This site, on a cyclic nucleotide-binding domain-containing protein from Limosilactobacillus, mixes oily side chains with charged ones across strands, loops and helices. A binder has to cover the nonpolar patches without burying charges unpaired.

Target sequence: MIKSEAIILSINEVYEAINSDSQVRQLMRTVPLNILERMRVRYFASKQFVLHQDERYDHTYLLVSGRVKVFLNSPSGKQVVLDVYEPGMFLGEQEAIINRPYSASIVNISPVTVLEMANADFVEWT

The starting design is a 79-residue, three-helix minibinder: MRRFRRRYRFLLERAFELGDEAAEEARRAARKFRRLFFRFLRRLPSGRGSRREYREFVEELEQSLIEVLERIINRYERR

Structure prediction before any mutation:
Amino acid sequence: MIKSEAIILSINEVYEAINSDSQVRQLMRTVPLNILERMRVRYFASKQFVLHQDERYDHTYLLVSGRVKVFLNSPSGKQVVLDVYEPGMFLGEQEAIINRPYSASIVNISPVTVLEMANADFVEWT
Amino acid sequence: MRRFRRRYRFLLERAFELGDEAAEEARRAARKFRRLFFRFLRRLPSGRGSRREYREFVEELEQSLIEVLERIINRYERR
Repeated sequence: MIKSEAIILSINEVYEAINSDSQVRQLMRTVPLNILERMRVRYFASKQFVLHQDERYDHTYLLVSGRVKVFLNSPSGKQVVLDVYEPGMFLGEQEAIINRPYSASIVNISPVTVLEMANADFVEWT
Repeated sequence: MRRFRRRYRFLLERAFELGDEAAEEARRAARKFRRLFFRFLRRLPSGRGSRREYREFVEELEQSLIEVLERIINRYERR
């Protein structure tokens, strides 16, 4: 398989992911092609997609399929569940725009598909 | 920013310690504010808002959320 065919398959995978949800499709209408080409589709089994409060990450994620639990580990060590996110919601967007560590922890509670983009690309797009 | 996250976590934990009713009110408030952030965020790719305006909006609403949580805690601590 030649490089141009592999690039076409990668872009097709991104388009298929986008088209799986109407909220994602509408949101992605404005993404520049050069940013779209740098995005990656990532797949995670349950509990394998974890982002920790107070840490910084280089990527912003868009949930395309599945569910993610948002929670805090309190100072006493208790887990406080805040929300369950569905497709069309971003992870890390405030932190990318405002340049701060994650304010809450995230773990997927189902298999998920996410679009992964560099923080700089997310900021350029938005 | 660091001040908001520490205060927010403290207030949420406090509300959850006060019982199921206080915890549910606090969770609902946090969810409502988070959904407002997403609603504003969706305006940025189309140019109907700026990142600076988003930053200012988030800062204002985070202060409001702190005040809401403080009111919830005050109401339930008197029981």

Every structure and outcome here comes from a computed prediction of the interface, not from measurement.

Trial 1 makes the changes L12N and Y54Q, and predicted binding is essentially unchanged. Binder Asn12 settles against target Leu82, while Gln54 gives up the tyrosine's packing on target Gln94 and Ile97. The binder also shifts, so gains and losses may cancel. The starting design remains the running best.

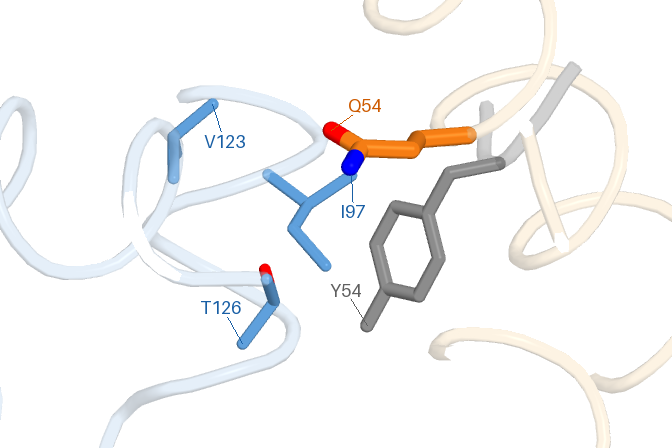
Y54Q near target Ile97, Val123 and Thr126, with the old binder overlaid on the new pose (old side chain gray, new orange, target blue). Each close-up shows one of several predicted models, with close polar atoms joined by dashes; the discussion ignores those that don't recur across predictions.

Trial 2, A30F with R51K, comes out ahead in the prediction and becomes the running best. On helix 2, Phe30 reaches target Leu82, where alanine had no lasting contact. On helix 3, Lys51 keeps the arginine's hydrogen bonds to the target backbone at Val123 and Thr126. Added nonpolar burial is a plausible cause, though the two changes are not separated.

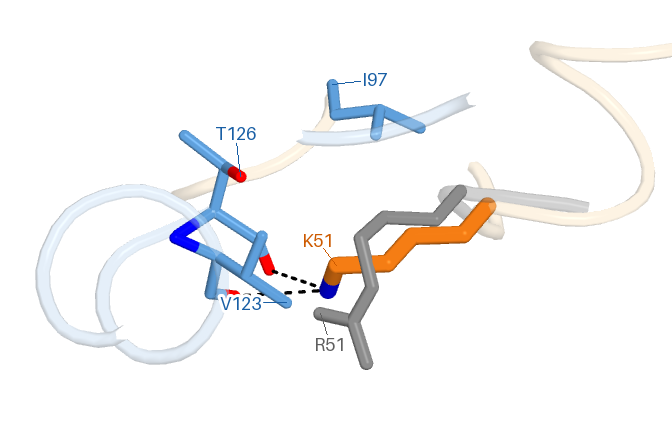
R51K beside target Ile97, Val123 and Thr126.

Trial 3 pairs R9K with F30L, and predicted binding is greatly reduced. Arg9, on helix 1, had formed a salt bridge with target Asp54 and rested on target Leu72, while binder Phe30 covered target Leu82. The variant cannot be placed reliably. Keeping charge and oiliness appears insufficient, so shape may matter at one or both positions.

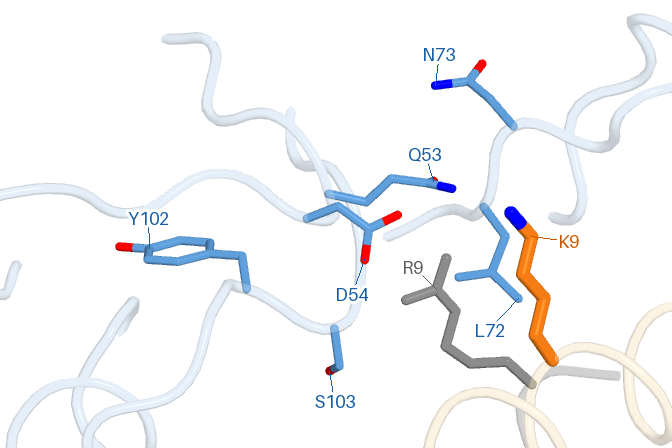
R9K overlaid on the earlier pose, near target Asp54, Leu72 and Ser103.

In trial 4, R9H and R55W fall far behind in the prediction. Histidine, short and mostly neutral, is probably a poor partner for target Asp54, and tryptophan may forfeit binder Arg55's hydrogen bond to the backbone of target Ile97. The modelled complex is too uncertain to confirm either idea.

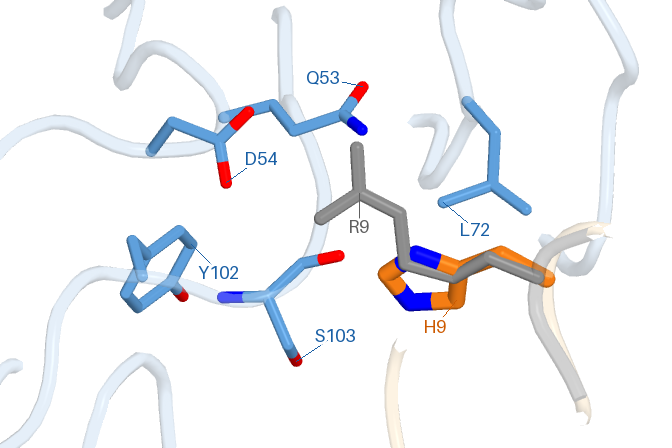
R9H near target Asp54, Leu72 and Ser103.

Trial 5 combines R31L, R34A and R42L, which together are expected to reduce affinity sharply. Binder Arg31 had paired with target Asp83, and Arg34 with target Glu93 and Tyr85, whereas Arg42 only grazed target Leu27. No dependable arrangement emerges, plausibly because the target's acids lose their partners.

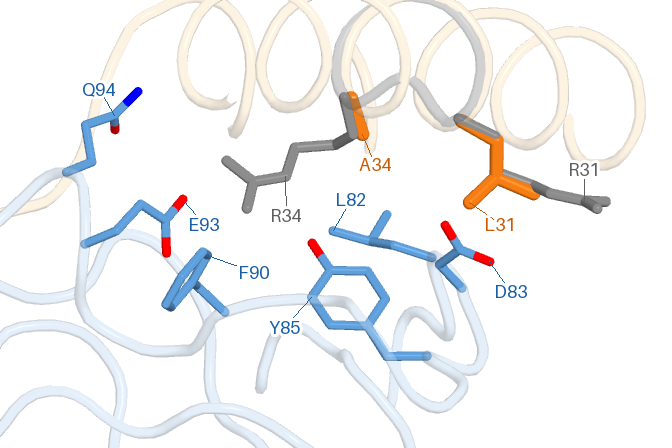
R31L and R34A overlaid on the earlier pose, near target Asp83, Tyr85 and Glu93.

Trial 6, with R9E, R34K and L44K, is predicted to be very harmful. Binder Glu9 puts a negative charge beside target Asp54, likely turning attraction into repulsion. The binder shifts, and both new lysines merely brush the target where their predecessors made firm contacts.

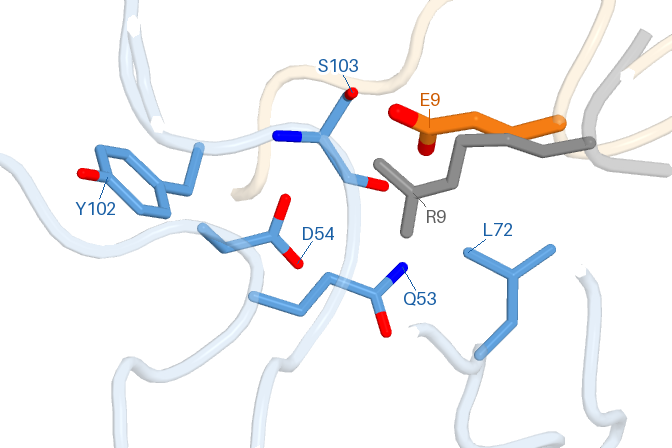
R9E near target Asp54, Leu72 and Ser103.

With F16I and V58S in trial 7, predicted binding is reduced. Binder Ile16 still covers target Val80, but Ser58 trades the valine's packing on target Gln94 and Ile98 for a hydrogen bond to Gln94. Binder Lys51 also loses contacts. New hydrogen bonds may not repay the lost packing.

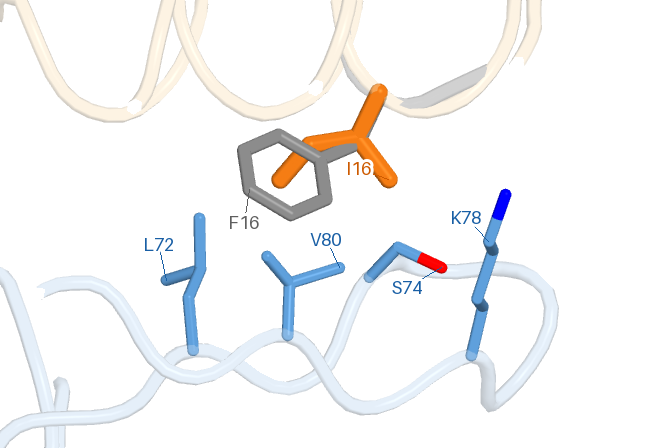
F16I near target Lys78 and Val80, with the old binder overlaid on the new pose.

Trial 8 makes P45D alone and comes out far behind in the prediction. Pro45, on helix 2, had nestled against target Thr30, Trp125 and Thr126. The variant's placement is uncertain, but stripping water from a carboxylate beside that tryptophan is probably costly.

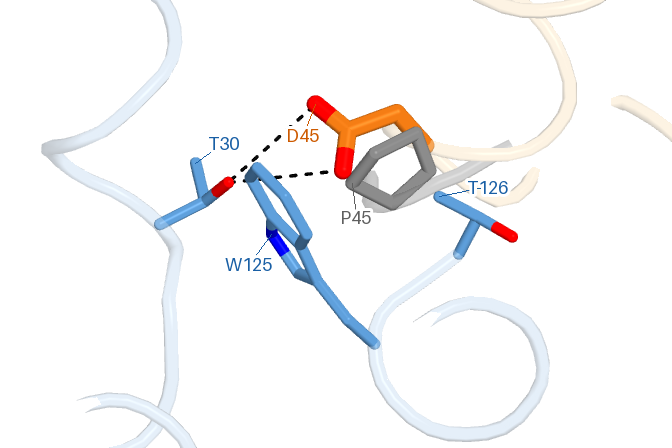
P45D near target Thr30, Trp125 and Thr126.

In trial 9, L41D and Y54H greatly reduce predicted binding. Binder Leu41 had lain against target Phe90 and Glu93, and Tyr54 against target Ile97. No trustworthy pose results. An aspartate between an aromatic ring and another acid looks unfavorable, although the histidine may contribute too.

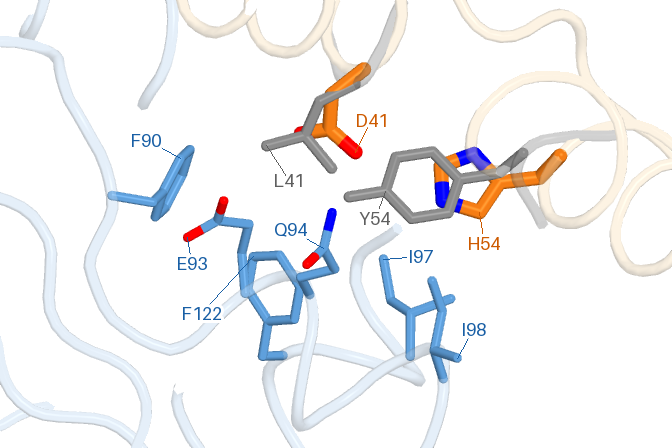
L41D and Y54H overlaid on the earlier pose, near target Phe90, Glu93 and Ile97.

Trial 10, L44A with K51R, is expected to reduce affinity. Binder Ala44 loses the leucine's contact with target Thr126, and the restored Arg51 lacks the lysine's hydrogen bonds to the target backbone as the binder shifts. Arginine made those bonds in the starting design, so their loss may stem from the movement.

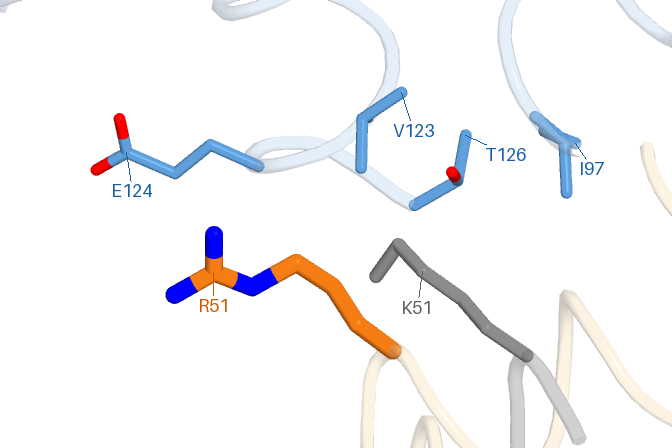
K51R beside target Ile97, Val123 and Thr126.

Trial 11 makes P45L, and predicted binding is improved. Binder Leu45 keeps the contacts with target Trp125 and Thr126, adds target Phe90, and hydrogen-bonds through its backbone to target Thr30. Together with the aspartate result, this suggests that the aromatic patch prefers a sizeable nonpolar side chain. P45L joins the running best.

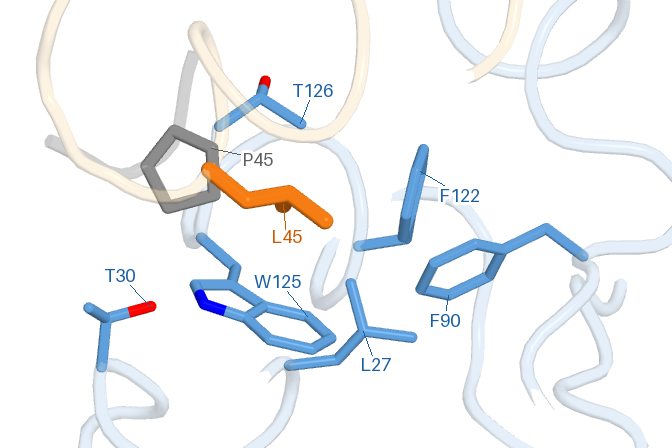
P45L among target Thr30, Phe90, Trp125 and Thr126.

Trial 12 tests L44A by itself, and the change is predicted to be very harmful. Contact with target Thr126 again disappears, and the binder again moves. Binder Leu44 may therefore hold helix 2 in position, a larger role than its modest contact suggests.

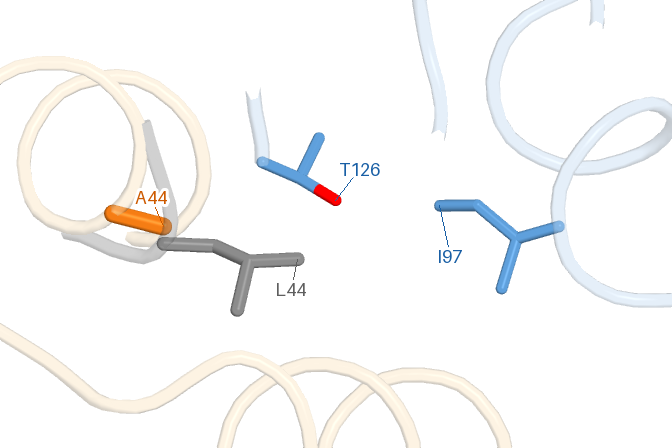
L44A near target Ile97 and Thr126.

Trial 13 brings E13Y, R27Q and L44I, leaving predicted binding about the same. Binder Glu13 touched only target Ser74, whereas Tyr13 spreads over target Leu72 through Pro75 and Val80, hydrogen-bonding to the Asn73 backbone. Binder Gln27 swaps packing for a hydrogen bond to the backbone of target Val81, and Ile44 still meets target Thr126. These contacts do not explain the lack of gain, and the set is not kept.

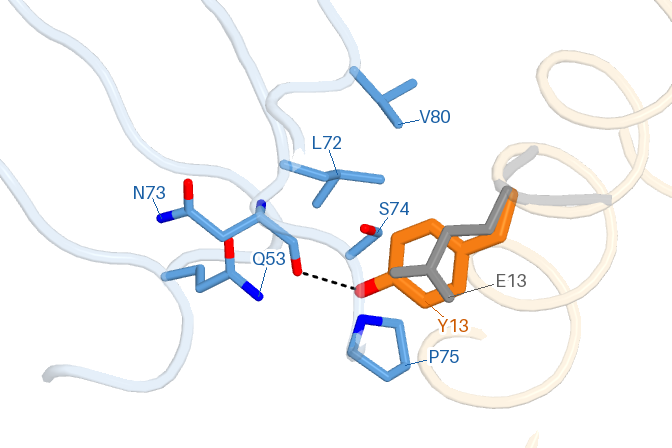
E13Y beside target Leu72, Asn73, Ser74, Pro75 and Val80.

In trial 14, R9D and E62D land far behind in the prediction. Binder Asp62 preserves the salt bridge to target Arg100, but Asp9 confronts target Asp54 with a like charge. As with glutamate at this position, repulsion is the likely explanation.

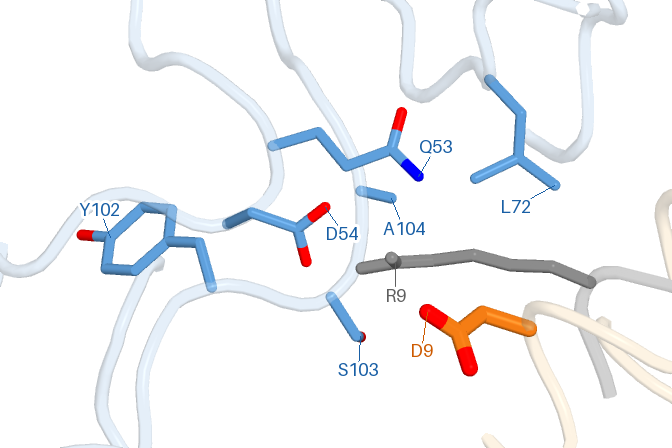
R9D near target Asp54, Leu72 and Ser103.

Trial 15, Y54Q alone, is expected to reduce affinity greatly. Binder Gln54 still touches target Ile97 and gains a hydrogen bond to target Thr126, but leaves Ile98. The ring probably covers this isoleucine pair better. The same change looked harmless in trial 1, alongside L12N and before the tyrosine reached Ile98, so its cost seems to depend on context.

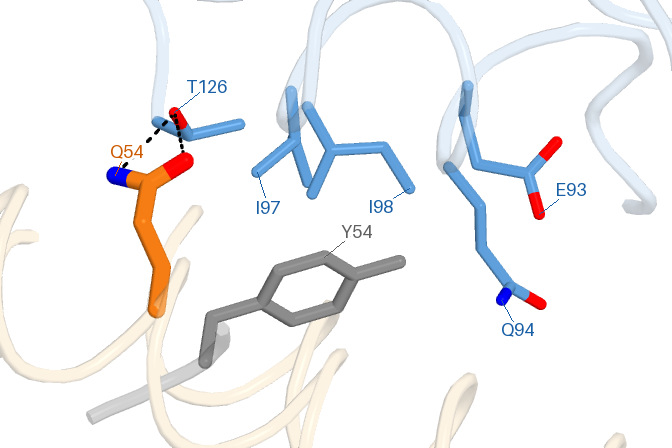
Y54Q near target Ile97, Ile98 and Thr126.

F30G, in trial 16, reduces predicted binding. Glycine has no side chain to replace the ring lying on target Leu82 and Asp83, and it may also loosen the helix. The result supports a useful role for binder Phe30.

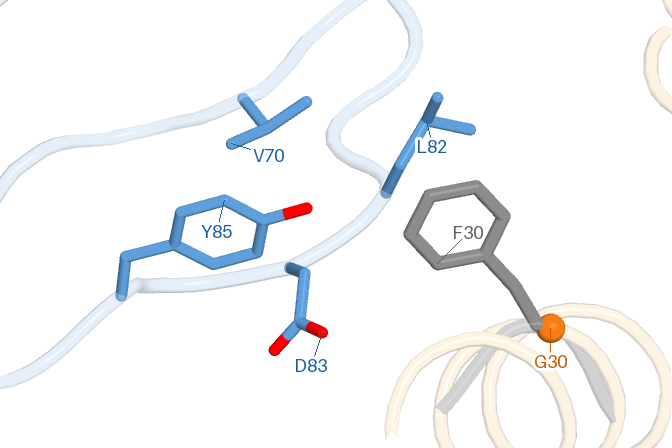
F30G near target Leu82 and Asp83.

Trial 17 combines M1D, E13Y and R27Q, and is expected to enhance affinity. Binder Tyr13 and Gln27 repeat their contacts from trial 13, while Asp1 only skims target Arg100, giving up the methionine's packing there and on target Ile98. The tyrosine's broad contact is an appealing explanation, but this variant differs from trial 13 in having Asp1 and retaining Leu44, so no single change earns the credit. All three enter the running best.

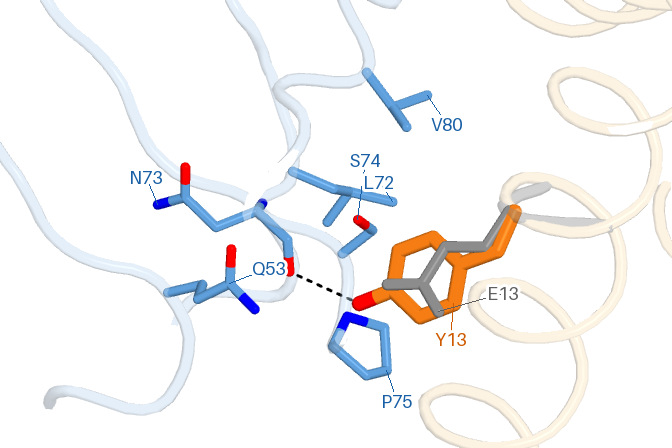
E13Y beside target Leu72, Asn73, Ser74, Pro75 and Val80.

Trial 18, Y54Q with V58I, comes out behind in the prediction. Both new binder side chains touch target Ile97, and neither covers target Ile98 as the tyrosine and valine did. Uncovering that nonpolar surface may account for the loss.

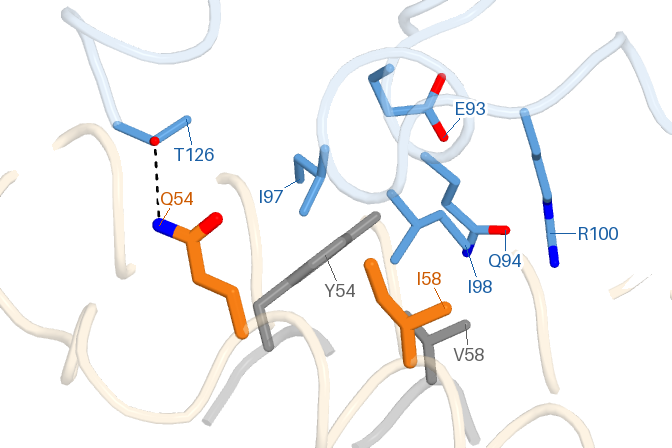
Y54Q and V58I near target Ile97, Ile98 and Thr126.

In trial 19, V58I and E59L are predicted to be harmful. Binder Ile58 keeps target Ile98 and adds Gln94, while position 59 makes no lasting contact before or after. Elsewhere, binder Arg34 switches acidic partners and Lys51 loses a hydrogen bond, but the contacts at the changed positions offer no clear explanation.

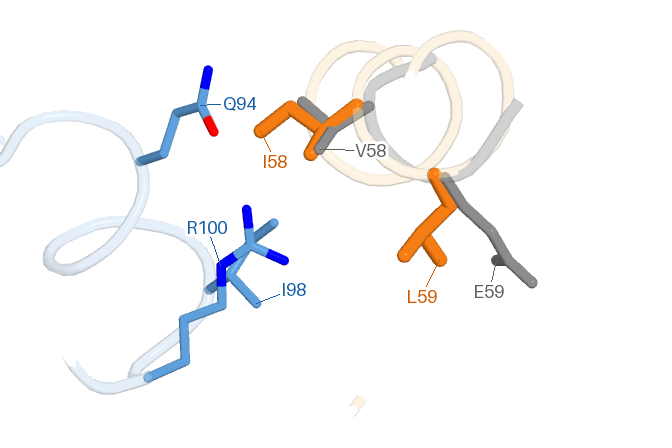
V58I and E59L near target Gln94, Ile98 and Arg100.

The best design overall comes from trial 17. It carries M1D, E13Y, R27Q, A30F, P45L and R51K, and is far ahead of the start in the prediction, with a confidently modelled interface.

Final sequence: DRRFRRRYRFLLYRAFELGDEAAEEAQRAFRKFRRLFFRFLRRLLSGRGSKREYREFVEELEQSLIEVLERIINRYERR

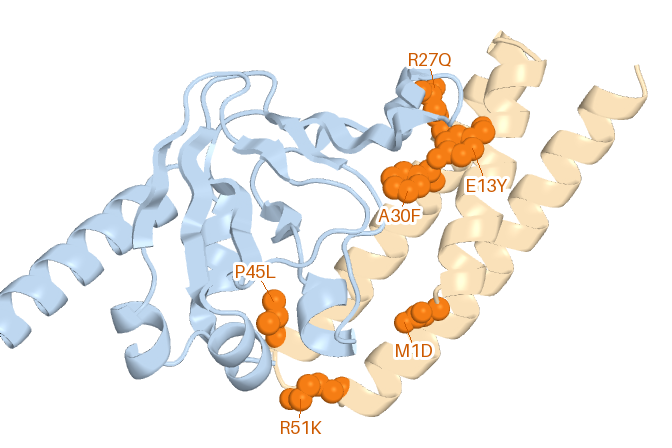
The final complex, with the target pale blue, the binder pale orange and side chains that differ from the start as orange spheres.

The predictions favor a binder that meets this target's acids with arginine. Binder Arg9 pairs with target Asp54, and every variant replacing it falls far behind, although always alongside other changes. Binder Arg31 and Arg34 appear to suit the region around target Asp83 and Glu93. The predictions also favor substantial nonpolar side chains: Phe30 on target Leu82, Leu41 and Leu45 around target Phe90, Leu44 on target Thr126, and Tyr54 with Val58 over target Ile97 and Ile98. Single changes support binder positions 30, 44, 45 and 54 most directly. Binder Tyr13, Gln27 and Lys51 supply hydrogen bonds to the target backbone, though their individual value is unresolved. The predictions argue against acids near target Asp54 or the aromatic patch, against shrinking the nonpolar anchors, and against trading cover of the isoleucine pair for a hydrogen bond.